A threonine sits on a loop just ahead of an exposed strand in our target, a Mut7-C RNAse domain-containing protein from candidate division Zixibacteria. An 85-residue minibinder is modelled against that loop and strand. All structures and outcomes here are computed, and none has been confirmed by experiment.

Target sequence: MRFICDDNLGKLARCLRILGFDTSFQEPISDPELLRLAATEKRCLLTRDHHLLDYTHPYGILVLEDDKPLTQLTEVIKSLNLIIEPMLLFQRCSRCNEITAPVDKAQAGNHIFPYILKTQDVIRKCPSCGRHYWKGTHYKRMIRELRQAIPDNALAGPWPEE

Starting binder: MKILKNDEDELVVISEDAEEAKKAVEEFLKKKGLSLNSLFFPDKLGKHMPYIQWDQGPFSIKIRPIKEGDEVVGVIVTVKRLPKQ

Here is the predicted structure of the unmutated complex.
Amino acid sequence: MRFICDDNLGKLARCLRILGFDTSFQEPISDPELLRLAATEKRCLLTRDHHLLDYTHPYGILVLEDDKPLTQLTEVIKSLNLIIEPMLLFQRCSRCNEITAPVDKAQAGNHIFPYILKTQDVIRKCPSCGRHYWKGTHYKRMIRELRQAIPDNALAGPWPEE
Amino acid sequence: MKILKNDEDELVVISEDAEEAKKAVEEFLKKKGLSLNSLFFPDKLGKHMPYIQWDQGPFSIKIRPIKEGDEVVGVIVTVKRLPKQ
């Protein structure tokens, strides 16, 4: 399933990306351009704007009821019977939507604090923005919060740190 | 379940049971030689149920929760033929 998020759904888009879903988000975006991109890229459109239900779209329009990102994530997962694959966690950059790649620690140089290089087995990098990702304290806190939004029957495997 | 409209171009159903509404839509589409993509069709009513639209061949399908307070007590499902170009 591929998504596009309307204006003001940036936090939801980041959550979906962390879970491994290809999720388009750009802000600002007009309704005509949003609908055009959703159609050409074959994406399910996520919004809070009921006016978008006046349009038709082949790949689905969901108008989300709650304004809290984790509740919105639950709405999406339940409504679409999404399967969450824990193996896909952190494969996608939450900022750029690009697939990250493992970093060769021998070639990382001084771009990363030495402590992180010593303590982390895997460090990933977004090829677009250069942001680094690793399974530290911030990651552990974030996946604990995401777990609260995911129904047990939506998981395709064991959740990390459980 | 209550059927408010059922002609060649439109079906409108109100139901307190999402599975009952789904079967009515499947039957309407089957008479047109179409299958329902049930990905977007909810199996059960729920508190955080979104409004949903998607296209199913020449038809647009919309599902709208019916609420009493914070409780979803039913759905309105509209199947309407898309305009010709």

The threonine is target Thr56, and binder Gln53, Ser60 and Leu82 gather around it. The binder's third strand pairs with the target's strand through backbone hydrogen bonds, from Tyr51 to target Val63 and from Gln53 to target Ile61. Nearby, binder Phe40, Pro50 and Ile52 cover target Leu62. Each variant is made from the parent, meaning the best design so far.

If the binder takes Tyr51 to Glu and Lys67 to Pro, binding is predicted to go down. Glu51 keeps the strand pairing and hydrogen-bonds to target His50, but gives up packing against Val63 and Glu65. Pro67 loses the salt bridge to that same target glutamate. Either replacement could be responsible, and neither is kept.

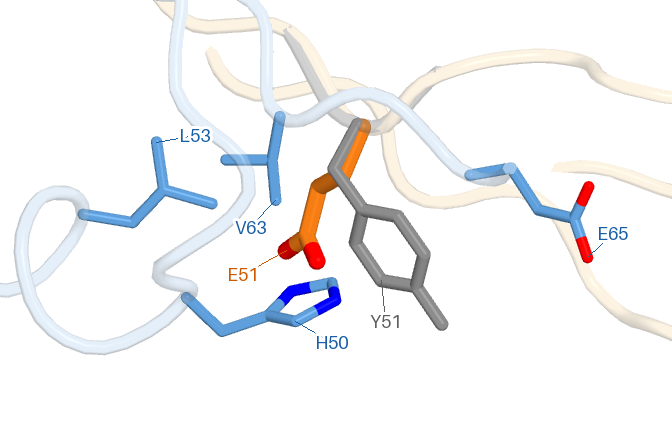
Tyr51 to Glu beside target His50, Leu53, Val63 and Glu65, with the old side chain gray, the new one orange and target residues blue. Here and below, any dashes link polar atoms that lie close in one sampled model; the text goes by what most predictions agree on, which may be fewer bonds.

Pro50 to Tyr makes for a worse predicted binder. The proline nestles against target Leu62, Leu64 and Ser79, whereas tyrosine retains only Ser79. The compact ring probably fits this hydrophobic patch in a way the long aromatic cannot.

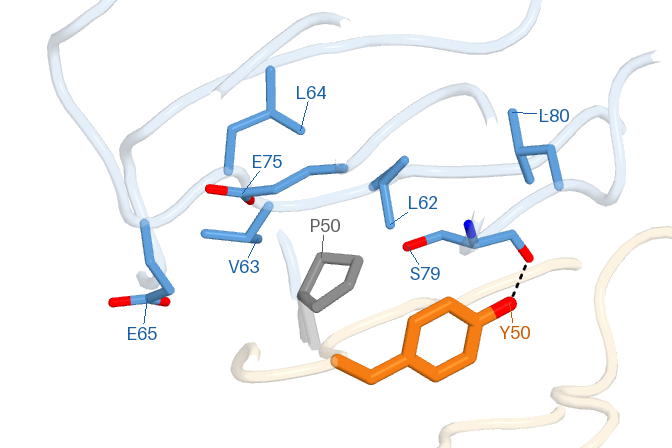
Pro50 to Tyr near target Leu62, Leu64 and Ser79.

After Asp55 to Phe and Ser60 to His, the expected affinity is far lower. In the parent, Asp55 makes a backbone hydrogen bond with target His57, and Ser60 rests on target Thr56. Larger rings may crowd this loop, but the variant cannot be placed reliably enough to tell.

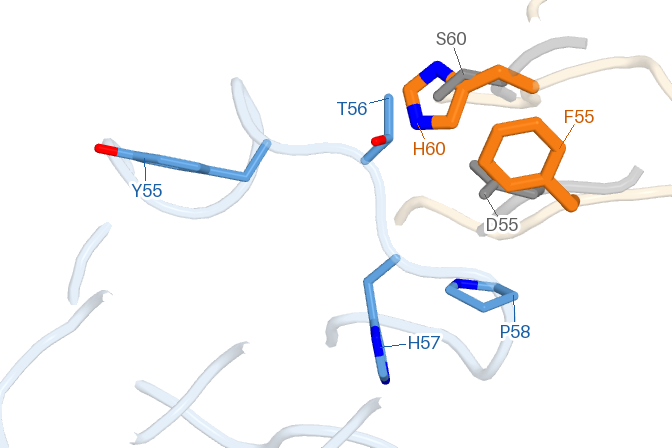
Asp55 to Phe and Ser60 to His along target Tyr55, Thr56, His57 and Pro58.

Taken on its own, Lys62 to Asp appears to disfavor binding in the model. Lysine donates a hydrogen bond to the backbone of target Leu53. Aspartate, shorter and unable to donate that bond, finds no lasting contact, which plausibly explains the loss.

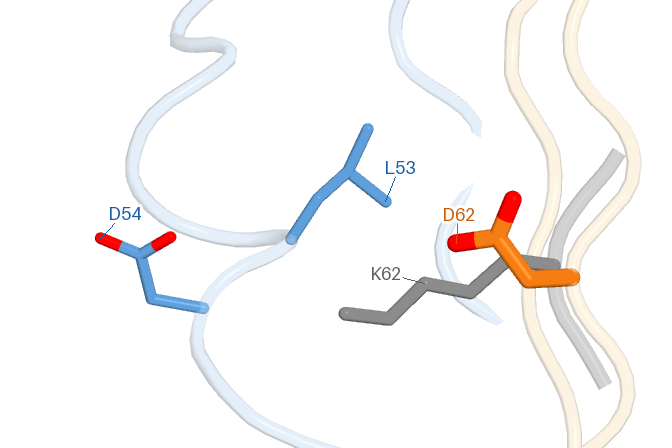
Lys62 to Asp beside target Leu53 and Asp54.

The Asp55 to Glu variant is predicted to perform better than the parent. It still lies against target His57 and Pro58, but trades a backbone hydrogen bond with His57 for a bond to Thr56. Binder Gln53 and Ser60 now hydrogen-bond to that threonine too. The extra methylene seems to provide the reach for a small polar network, and this variant becomes the parent.

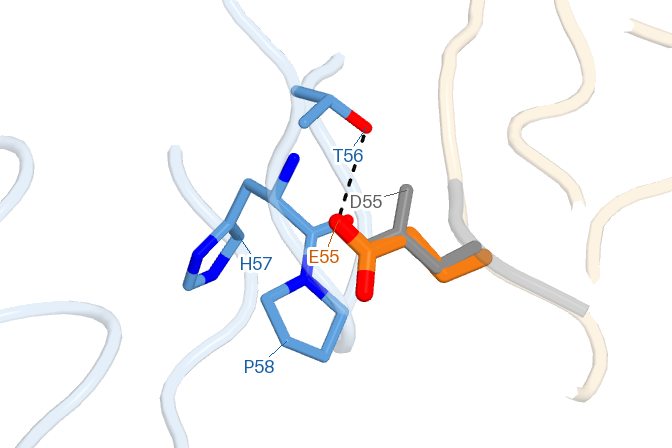
Asp55 to Glu with target Thr56, His57 and Pro58.

With Ile52 to Glu and Leu82 to Phe, predicted binding is far worse than the parent's, and no dependable arrangement of the complex emerges. Ile52 normally touches target Leu62, and Leu82 touches target Thr56. Burying a charge against leucine is a likely cost, though the phenylalanine may contribute.

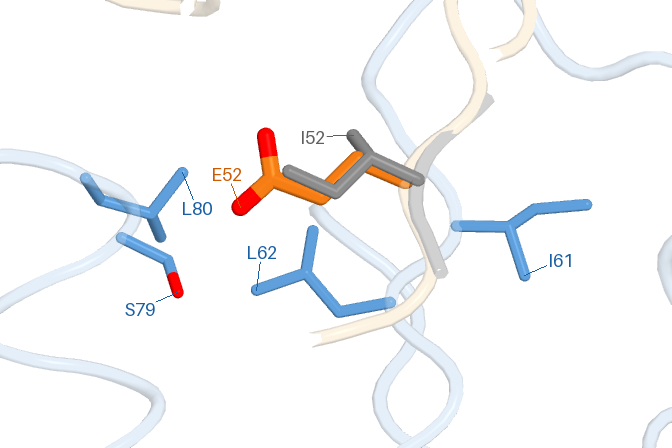
Ile52 to Glu, overlaid on the parent's pose, near target Ile61, Leu62, Ser79 and Leu80.

If Leu39 to Met and Gln53 to Thr are applied, binding is expected to fall. Met39 still meets target Met1. Thr53 preserves the backbone pairing with target Ile61 but loses glutamine's hydrogen bonds to Thr56 and His57, suggesting that it is too short to reach the loop.

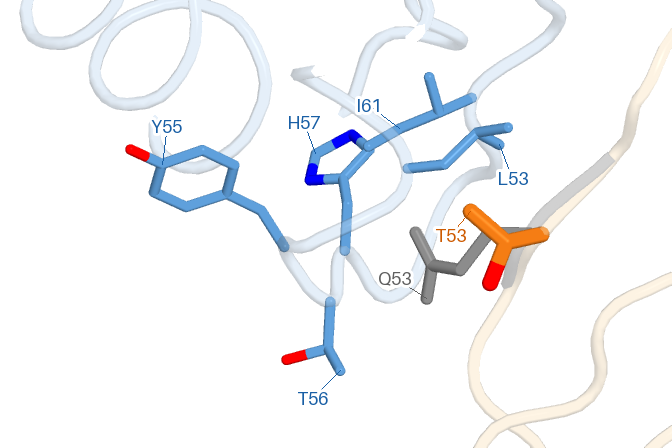
Gln53 to Thr near target Thr56, His57 and Ile61.

Glu55 to Gln with Lys67 to Ala makes for a much worse binder in the prediction. Gln55 touches only target Pro58, and the hydrogen bonds around Thr56 disappear. Alanine also removes the salt bridge to target Glu65, so the damage could come from either site.

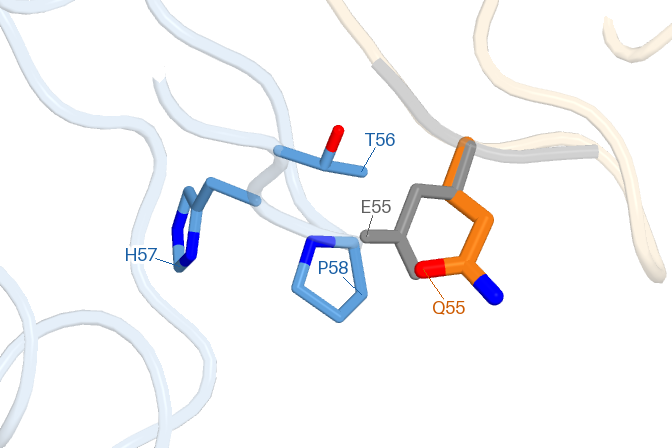
Glu55 to Gln beside target Thr56, His57 and Pro58.

After Tyr51 to Ser and Leu82 to Ile, the computed affinity is higher. Serine keeps the backbone bond to target Val63 while shedding the ring's contacts with His50, Leu53 and Glu65, and Ile82 only grazes target Thr56. These thinner contacts do not explain the gain. Both replacements carry forward.

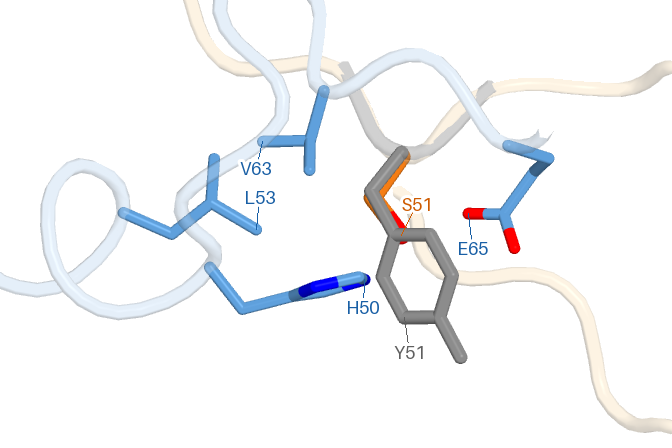
Tyr51 to Ser with target His50, Leu53, Val63 and Glu65.

Taken together, His48 to Asn and Ile52 to Val appear to favor modelled binding. Asn48 stays against target Glu75 but leaves Thr71, while Val52 maintains the hydrophobic contact with target Leu62. Nothing in these contacts clearly accounts for the improvement, and the pair joins the parent.

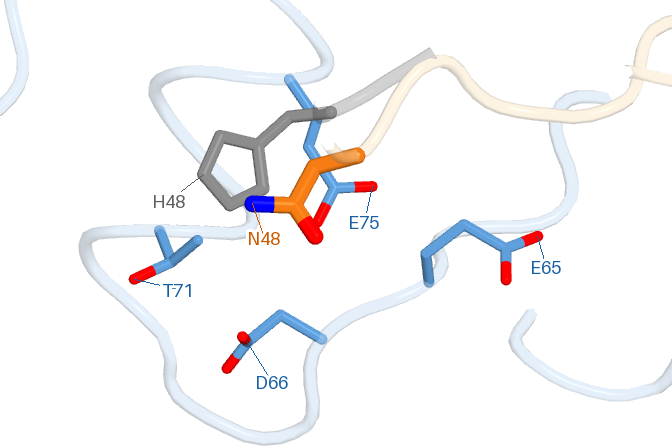
His48 to Asn near target Thr71 and Glu75.

The variant with Glu55 to Arg and Ser60 to Gln is predicted to perform far worse than the parent. Arg55 lies against target Thr56 without hydrogen-bonding to it, and Gln60 turns to the backbone of target Leu53 and Tyr55. Binder Gln53 and Lys62 lose their respective bonds to target Thr56 and Leu53. The new bonds apparently cannot make up for the old network.

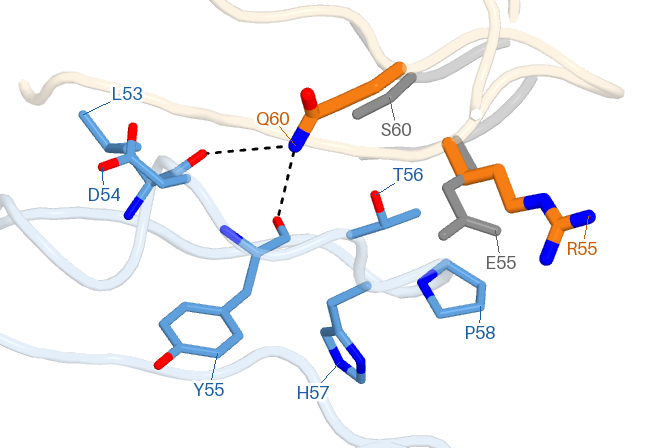
Glu55 to Arg and Ser60 to Gln along target Leu53 through Pro58.

For Ser60 to Tyr, computed binding is weaker than the parent's. The ring leans on target Thr56 where serine offers a hydrogen bond, and binder Gln53 loses its own bond to the threonine. Bulk here seems to disturb the neighbors.

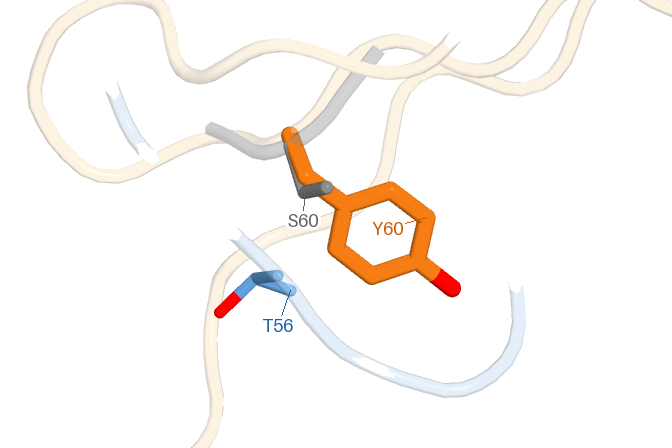
Ser60 to Tyr beside target Thr56.

If the parent takes Leu39 to Phe and Ser51 to Leu, predicted binding drops sharply. Phe39 adds target Leu80 to its contact with Met1, and Leu51 picks up target His50 and Leu53, while binder Arg64 comes away from Leu53. The contacts give no clear reason for so large a drop.

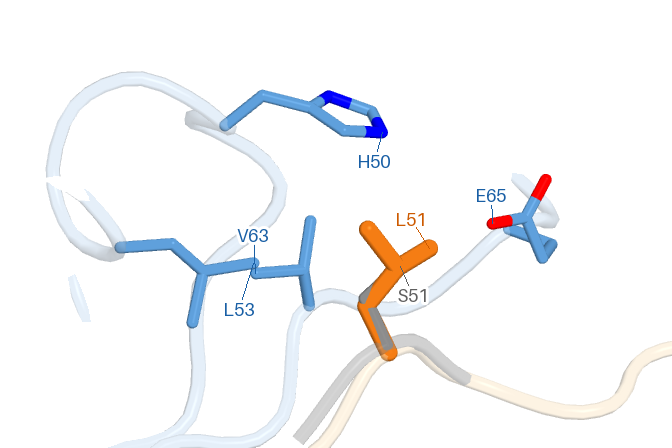
Ser51 to Leu near target His50, Leu53 and Val63.

Gln53 to Met with Glu55 to Asp makes for essentially unchanged predicted binding, so the parent stays. The hydrogen bonds to target Thr56 vanish. However, Met53 adds packing against target Leu53, Asp55 pairs its backbone with target His57, and binder Lys62 swaps its bond to Leu53 for a salt bridge with target Asp54. These gains may offset the losses.

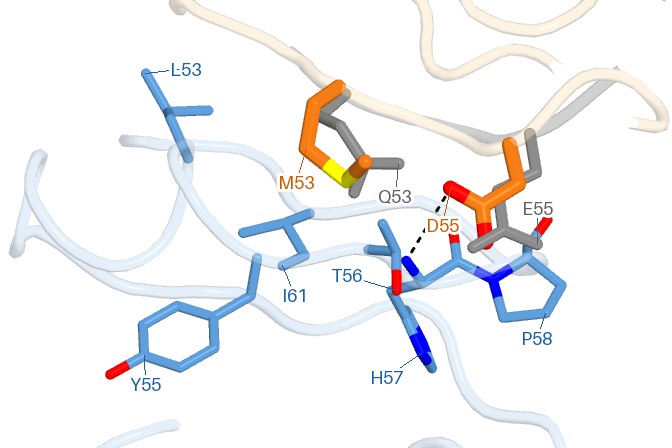
Gln53 to Met and Glu55 to Asp with target Leu53, Thr56, His57, Pro58 and Ile61.

After Gln53 to Met and Trp54 to Met, the expected affinity is much lower. Met53 again lacks glutamine's bonds to the target loop. Although Trp54 only brushes the target, in this variant binder Leu39 leaves target Met1 and binder Phe40 leaves target Tyr59 and Gly60. The tryptophan may brace that binder loop, but no variant tests it alone.

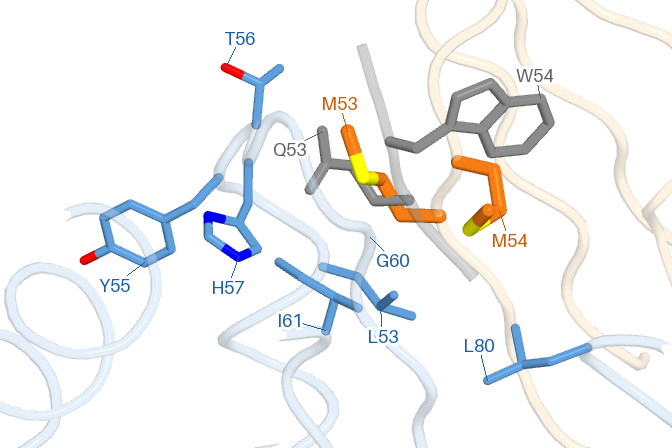
Gln53 to Met and Trp54 to Met near target Thr56, His57, Gly60, Ile61 and Leu80.

As a pair, Asp43 to Tyr and Glu55 to Met appear to disfavor binding in the model. Binder position 43 scarcely reaches target Asn81 either way. Met55 rests against target Thr56 and Pro58, but the hydrogen bonds around the threonine are gone, which seems the likelier cause.

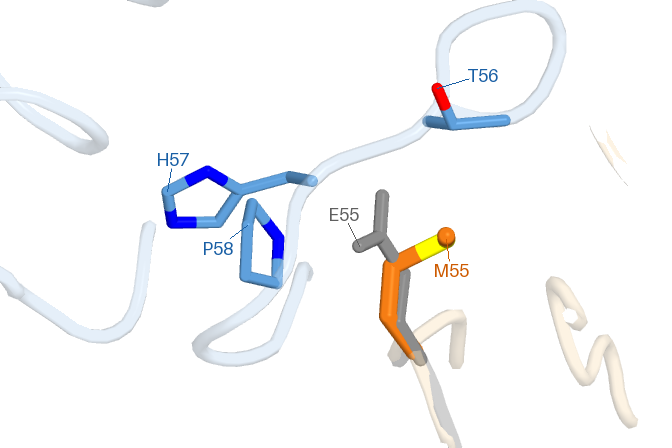
Glu55 to Met beside target Thr56, His57 and Pro58.

The best design overall carries His48 to Asn, Tyr51 to Ser, Ile52 to Val, Asp55 to Glu and Leu82 to Ile. It is predicted to bind far better than the starting binder, with a confidently modelled interface.

Final binder: MKILKNDEDELVVISEDAEEAKKAVEEFLKKKGLSLNSLFFPDKLGKNMPSVQWEQGPFSIKIRPIKEGDEVVGVIVTVKRIPKQ

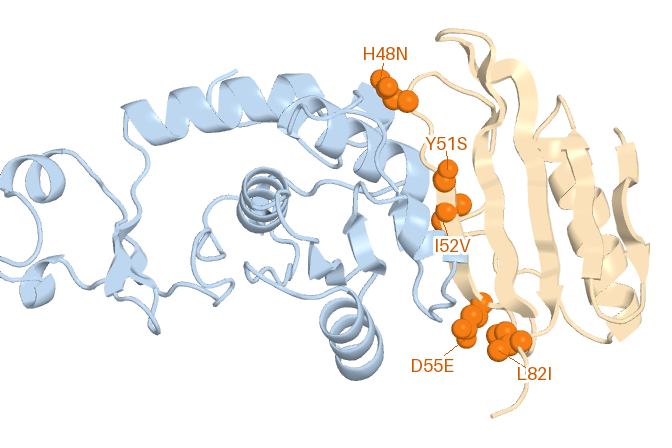
The final complex, with the target pale blue, the binder pale orange and the replaced side chains as orange spheres.

Against this target, the predictions favor a strand whose positions 51 and 53 pair with target Val63 and Ile61, alongside hydrophobic Phe40, Pro50 and Val52 covering target Leu62. Around target Thr56 they favor polar side chains of suitable length: Gln53, Glu55 and a small Ser60, although Met53 with Asp55 does about as well. Serine suffices at binder position 51. Lysines at binder positions 62 and 67 suit the target's Leu53 backbone and Glu65, and binder Trp54 looks worth keeping.

The predictions disfavor tyrosine at binder positions 50 and 60 and aspartate at 62. Paired replacements add more tentative warnings against a charge at 52, a short side chain at 53, a non-acidic residue at 55, and extra hydrophobic bulk at 39 and 51.